How does a binder grip a helical surface that mixes acids, bases and exposed hydrocarbon? Our target, a coiled coil domain-containing protein from Desulfobacteraceae, offers acidic E51, D59 and E61, basic R54 and K66, and nonpolar W18, A62 and W88. A partner has to cover the greasy patches without stranding the charges.

Here is the target: MSTKDKLIKNLESQITAWEKEAEAKQAEAEKKQARAENEKAGAALKEEFTEKIRSLQSDIEAAKEKLKEIKSAGEDRMADLKRQVSDWLG

And here is the starting nanobody: QVQLQESGGGLVQAGGSLRLSCAASGSTSGLKEMGWYRQAPGKLRELVAAITIFGVTNYADSVKGRFTISRDNAKNTVYLQMNSLKAEDTAVYYCNAIRRRSGREYDYWGQGTQVTVSS

Modelled complex:
């Protein structure tokens, strides 16, 4: 498996994991908001989950854009692209 | 640790402009996102703008078209250009950075800088 293929597979797996996490967070938020005892408590819970979901969606968008860049790039770019992704994922 | 140093706040007349800066120092590897939140008295802290290391941006609806976030990755610095300022933009503005390490995310916050928009 080439460096390019390994990098693509890694990013695709990460996107899938983040998409599932975002879906789970949305379901959890709806459940907790429905069980909140007043509008103020429900609004605070919604705000907390909204920010986490936004951050996940930004990661997903960034990964999809980077994936397009990787798929269109030559092998001479793969070392640099791999470093960029590694730094970003931590 | 990540330390965040904000600058650029102050008093400005409605319709005016300000540019906020925030520099990150310390353990800055894995800074996946930087941004600005604001908090007015009696209100919850809210997102103003955020930018990822690859340039993906998010803006609160209330600031779209008026504020622009940008990032200098080499300096680990984020900027917020605030144009067409309104009284409702008056708040303490906090720099935020999210560091990702070993699958965990850590939030870091600046001390805040006051922005006051007078009529």
């Amino acid at each position: 498996m080439s460096t390019k293929d390994k990098l693509i597979k890694n990013l695709e797996s990460q996107i899938t994991a983040w998409e599932k996490e975002a879906e789970a967070k949305q379901a959890e938020a709806e459940k907790k908001q429905a069980r909140a005892e007043n509008e103020k408590a429900g609004a605070a819970l919604k705000e907390e989950f909204t920010e986490k979901i936004r951050s996940l969606q930004s990661d997903i968008e960034a990964a999809k854009e980077k994936l397009k860049e990787i798929k269109s790039a030559g092998e001479d770019r793969m070392a640099d692209l791999k470093r960029q992704v590694s730094d970003w994922l931590g | 640790q990540v330390q965040l140093q904000e600058s650029g706040g102050g008093l400005v007349q409605a319709g005016g402009s300000l540019r906020l800066s925030c520099a990150a120092s310390g353990s800055t590897s894995g800074l996946k996102e930087m941004g600005w939140y604001r908090q007015a008295p009696g209100k919850l802290r809210e997102l103003v703008a955020a930018i990822t290391i690859f340039g993906v941006t998010n803006y609160a609806d209330s600031v779209k078209g008026r504020f622009t976030i940008s990032r200098d990755n080499a300096k680990n610095t984020v900027y917020l250009q605030m144009n067409s300022l309104k009284a409702e933009d008056t708040a303490v503005y906090y720099c935020n950075a999210i560091r990702r390490r070993s699958g965990r995310e850590y939030d870091y916050w600046g001390q805040g800088t006051q922005v006051t928009v007078s009529s």

Numbering runs sequentially along each chain, without an antibody scheme, and every mutation is in the binder. All structures and effects come from a predictive model rather than measurement, so real binding may differ. We compare each variant with the parent sequence, the best design up to that point.

We begin with F54D, R101E and S102K. F54, in CDR2, rests against the target's K66, Q84 and W88, while the CDR3 residues graze target G90. Predicted binding is far weaker, and no reliable complex emerges. Putting a carboxylate beside tryptophan could be costly, but we cannot separate the three changes.

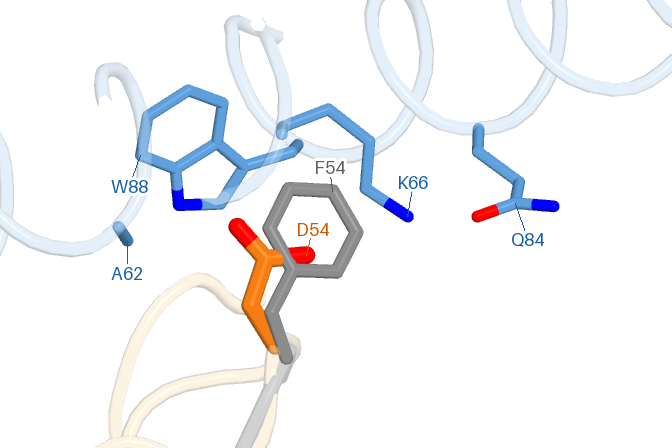
F54D on the parent's pose near target K66, Q84 and W88, with the old side chain gray, the new one orange and target residues blue. Each close-up shows one of several predicted models, with close polar atoms joined by dashes; the text follows the consensus of the predictions, so the two can differ.

V56L lengthens a CDR2 side chain lying against the target's E61 and A62. Predicted affinity is essentially unchanged, so the parent stays. Leucine also reaches target S58, suggesting there is room for extra hydrocarbon but little reward.

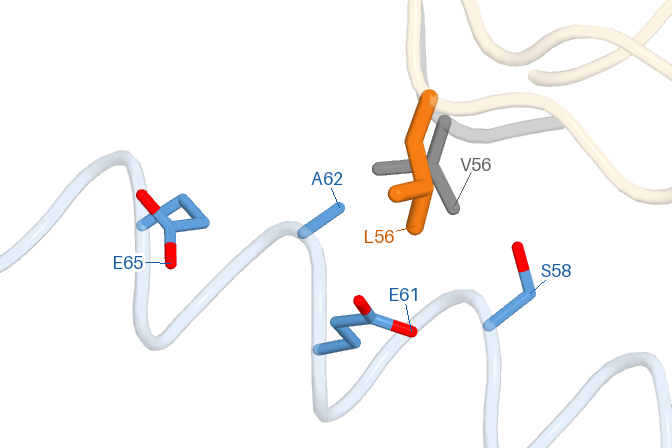
V56L beside target S58, E61 and A62.

Now V56E puts an acid at that same spot, paired with R104G in CDR3, where arginine has no lasting target contact. The pair is computed to be highly unfavorable, leaving the placement uncertain. Repulsion from target E61 is plausible, though losing the arginine may matter too.

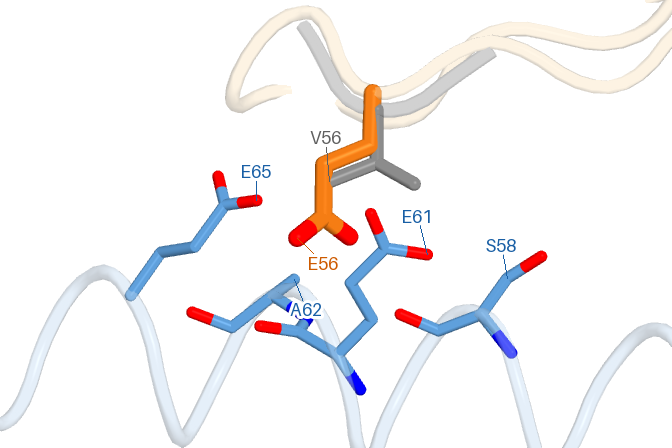
V56E overlaid on the parent's pose near target E61, A62 and E65.

F54T, on its own, replaces the ring that meets target K66, Q84 and W88. Predicted affinity decreases sharply, with no dependable pose. Threonine is probably too short and polar to cover this patch.

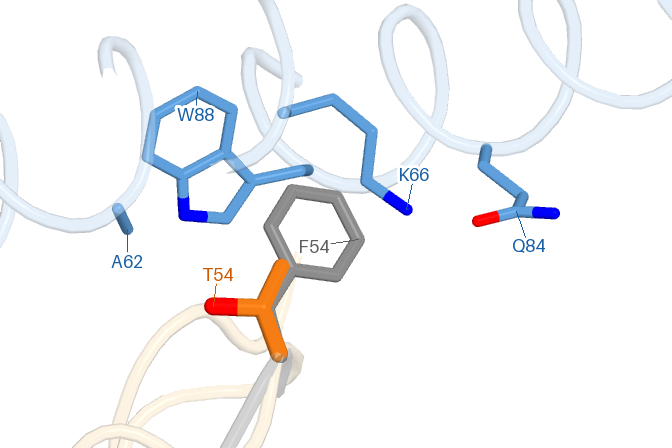
F54T on the parent's pose, facing target K66, Q84 and W88.

Next come G30A, where CDR1 brushes target D87, and I53Y, where CDR2 leans on target W88. Together they are predicted to strengthen binding, and both enter the parent sequence. Tyrosine keeps the W88 contact, alanine also skims W88 and G90, and binder E33 gains a hydrogen bond to target S55. A broader face against tryptophan may help, but neither mutation can claim the credit alone.

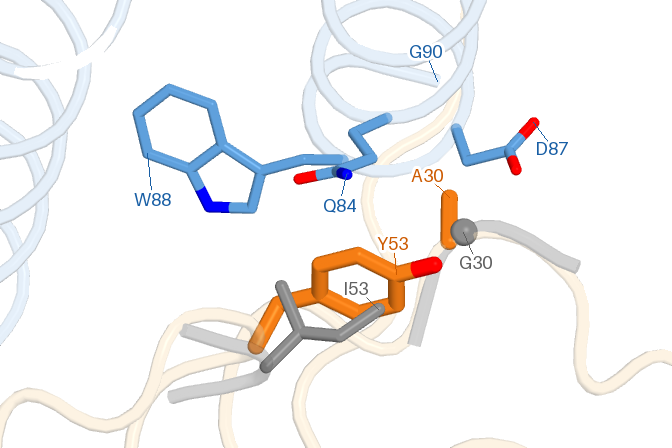
I53Y and G30A near target D87, W88 and G90.

E105Q neutralizes a CDR3 glutamate sitting near the target's D59, another acid. Predicted affinity is much lower, and the complex is no longer well defined. Removing a repulsion would ordinarily help, so this contact does not explain the result.

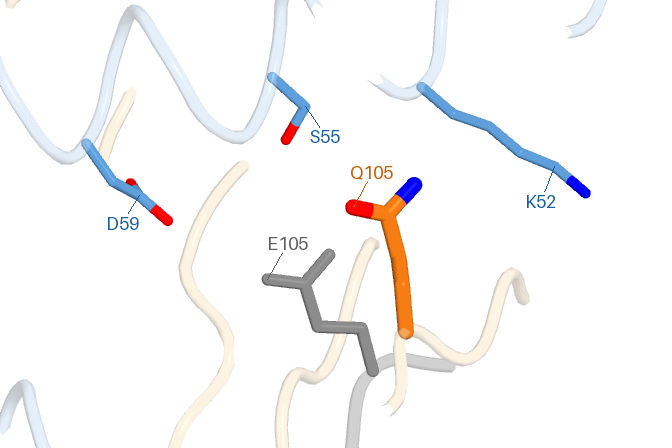
E105Q with target K52, S55 and D59.

The following variant combines A30G, K32I and V56E. A30 skims target D87, W88 and G90, V56 meets E61 and A62, and K32 in CDR1 hydrogen-bonds to target S55 and forms a salt bridge with D59. The set is predicted to weaken binding greatly, without a credible pose. Deleting a salt bridge while adding acid near E61 could both contribute.

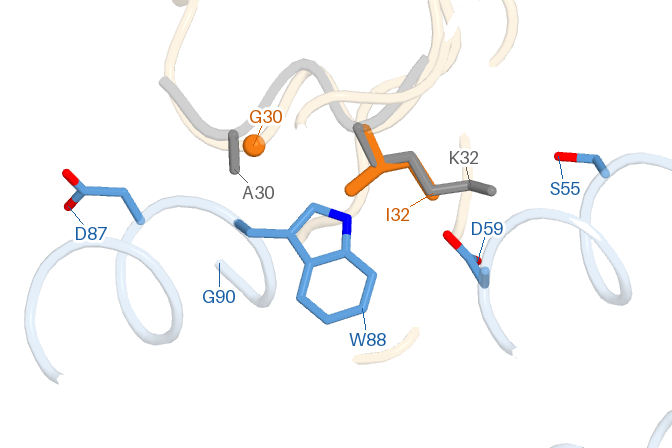
K32I and A30G on the parent's pose, near target S55, D59 and W88.

K32Q changes only that lysine, the partner of target S55 and D59. Predicted binding is weaker. Glutamine settles against target W18, D59 and W88 and hydrogen-bonds to the W88 backbone, while binder R100 loses its bonds to the backbone of W88 and L89. The new contacts apparently fail to repay those losses and the missing salt bridge here.

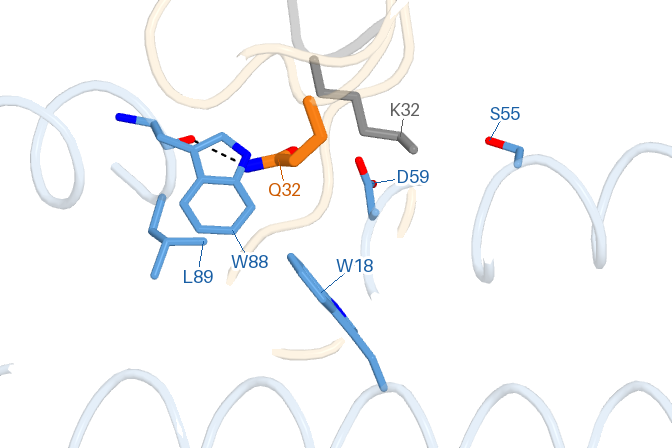
K32Q among target W18, S55, D59 and W88.

A50E, F54L and V56H all alter CDR2. A50 lightly touches target R54, F54 covers K66, Q84 and W88, and V56 adjoins E61 and A62. Predicted affinity decreases steeply, and no trustworthy pose remains to show which change is responsible.

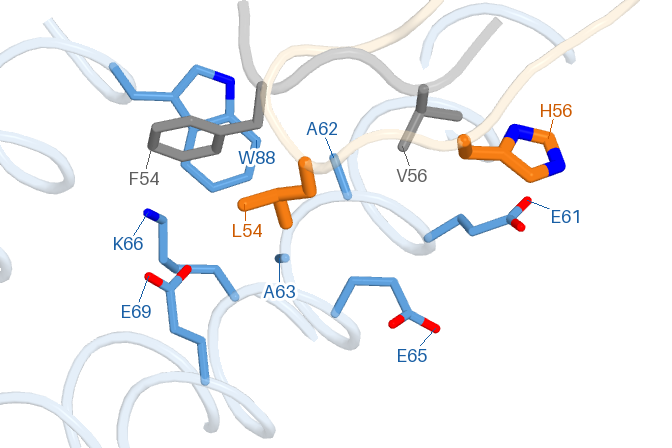
F54L and V56H near target E61, A62, K66 and W88.

F54M trades the ring against target K66, Q84 and W88 for a flexible chain. This is computed to be strongly unfavorable. Methionine contacts target A62, K66 and W88, but hydrogen bonds from binder E33, N58 and R100 disappear. Being nonpolar seems insufficient at this position.

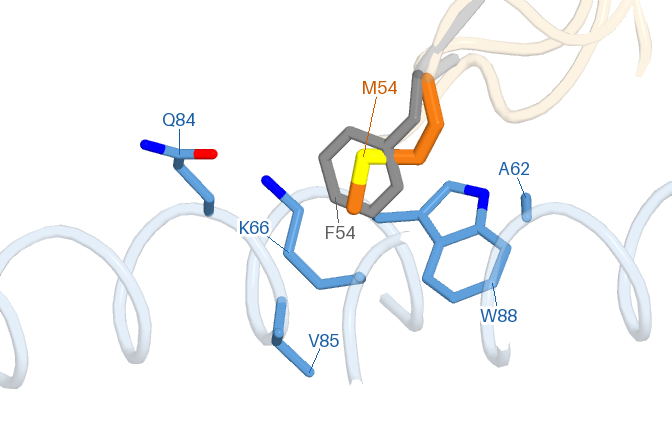
F54M beside target A62, K66 and W88.

F54L, now alone, puts a branched chain in place of the same ring. Predicted affinity increases, and we carry leucine forward. It touches target A62, K66 and W88, just as methionine does, but the surrounding hydrogen bonds survive. Its compact shape may fit better than either methionine or phenylalanine. This also points to A50E or V56H as the trouble in the earlier combination.

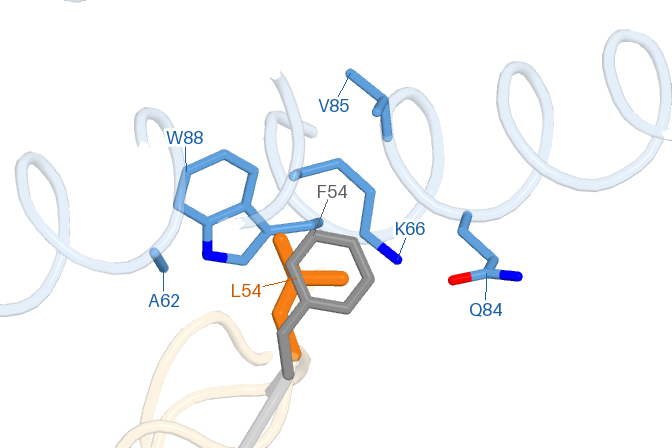
F54L against target A62, K66 and W88.

E105D shortens the acid near target D59 while keeping its charge. Predicted binding is much weaker. Aspartate remains near D59, and binder E33, N58 and R100 each lose hydrogen bonding to the target. Perhaps glutamate's reach matters as well as its charge.

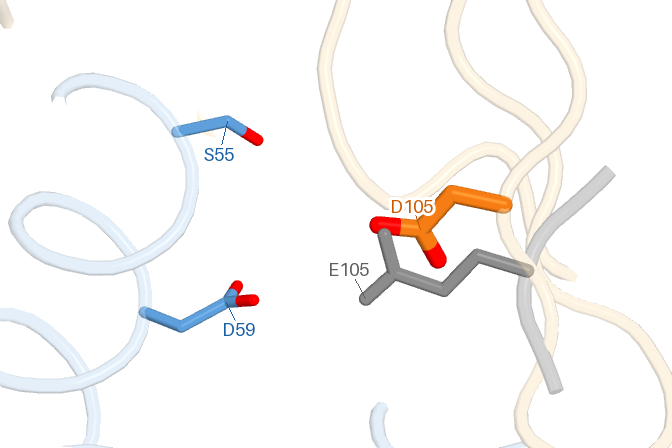
E105D near target S55 and D59.

R104N replaces the CDR3 arginine that has no persistent partner on the target. It is predicted to weaken binding severely, and the pose becomes unreliable. Contacts offer no explanation, although loop shape or overall charge could be involved. R104G may therefore have contributed to the earlier loss alongside V56E.

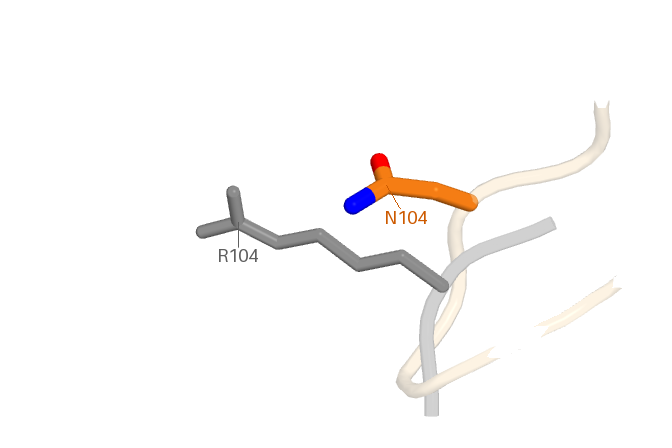
R104N, with no target residue close enough to draw.

We revisit E105Q, beside target D59, in the parent that now carries L54. Predicted affinity is again far lower, with no convincing complex. The preference for glutamate holds in both backgrounds.

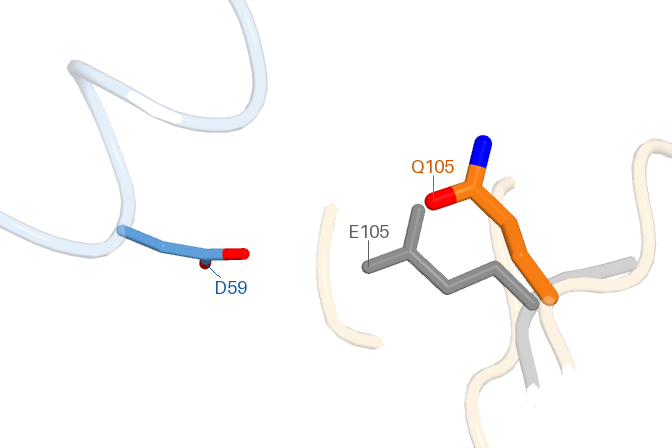
E105Q overlaid on the parent's pose near target D59.

Consider E33L, T52F and Y53K together. E33 pairs with target R54 and hydrogen-bonds to S55, T52 rests on S58, and Y53 lies against D87 and W88, now hydrogen-bonding to D87. The combination is computed to be very unfavorable, and its placement is unresolved. A lost salt bridge, crowding at position 52 or the missing ring could each be responsible.

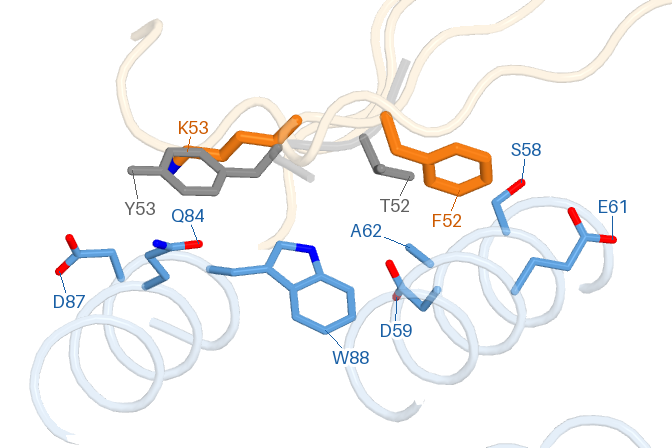
T52F and Y53K near target S58, D59, D87 and W88.

Y53F, L54I and R100S come next. Y53 bonds to target D87, and L54 covers A62, K66 and W88. R100 contacts target W18 and L89, pairs with D59 and bonds to the backbone of W88 and L89. Predicted affinity decreases drastically, with no secure pose. Serine cannot span arginine's contacts, making it a likely but unproven cause.

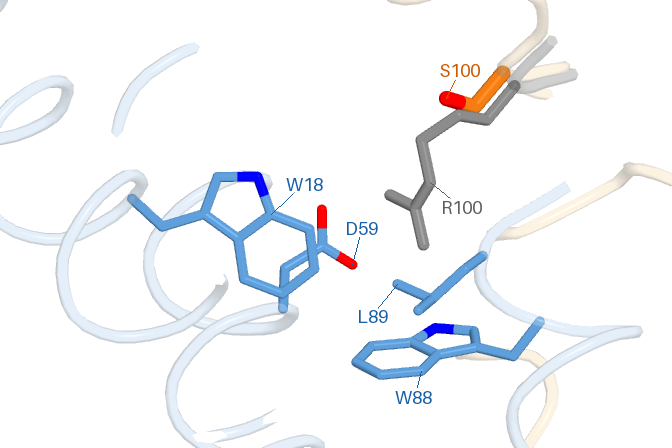
R100S on the parent's pose, with target W18, D59, W88 and L89.

Then we combine K32Q, V56L and I98V. K32 engages target S55 and D59, V56 meets E61 and A62, and I98 in CDR3 just grazes S55. Predicted binding is stronger, and all three are kept. Q32 contacts target W18 and D59 and bonds to the W88 backbone, L56 retains valine's partners, and V98 still grazes S55. Binder T52 gains contact with target D59 and A62. In earlier parents, K32Q alone was computed to be unfavorable and V56L neutral, so context seems to matter. The smaller V98 might let the loops resettle, but it is never tested alone.

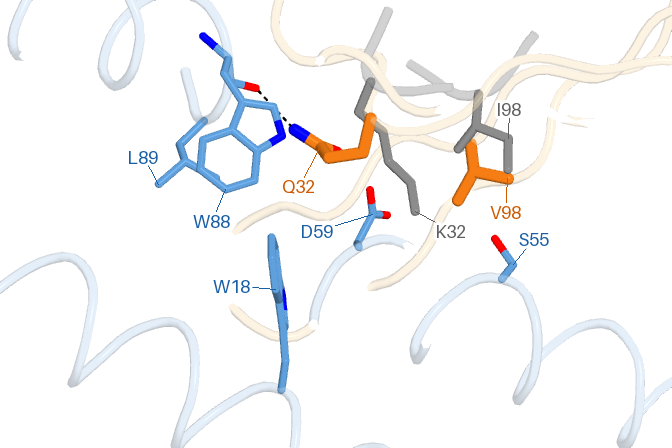
K32Q and I98V near target W18, S55, D59 and W88.

That variant is the best overall. It carries G30A, K32Q, I53Y, F54L, V56L and I98V, has a confidently modelled interface, and is predicted to bind far more strongly than the start.

Its sequence is: QVQLQESGGGLVQAGGSLRLSCAASGSTSALQEMGWYRQAPGKLRELVAAITYLGLTNYADSVKGRFTISRDNAKNTVYLQMNSLKAEDTAVYYCNAVRRRSGREYDYWGQGTQVTVSS

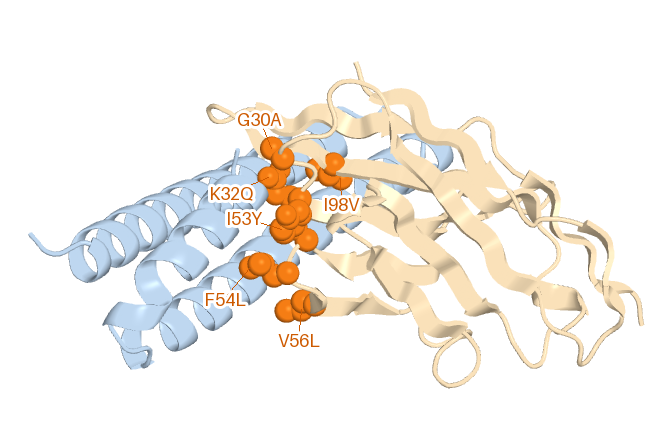
The whole final complex, with the target pale blue, the binder pale orange and side chains that differ from the start as orange spheres.

So what does this target want? The predictions favor nonpolar cover from CDR2: tyrosine at binder position 53 against target D87 and W88, leucine at 54 against A62, K66 and W88, and valine or leucine at 56 over E61 and A62. Glutamine at 32 is favored only in combination.

Around that cover, the model favors matched polar partners. Binder E33 pairs with target R54, Y37 bonds to E51, N58 bonds to S58, and R100 pairs with D59 while lying against W18. In the final complex, binder D107 forms a salt bridge with target K52, and E105 with both K25 and K52, which may explain the need for a long acid at 105.

The predictions argue against threonine or methionine at 54, shortening or neutralizing E105, and replacing R104 merely because it looks idle. They also disfavor acids at 54 or 56 and stripping the charge from E33 or R100, though that evidence comes only from combined mutations.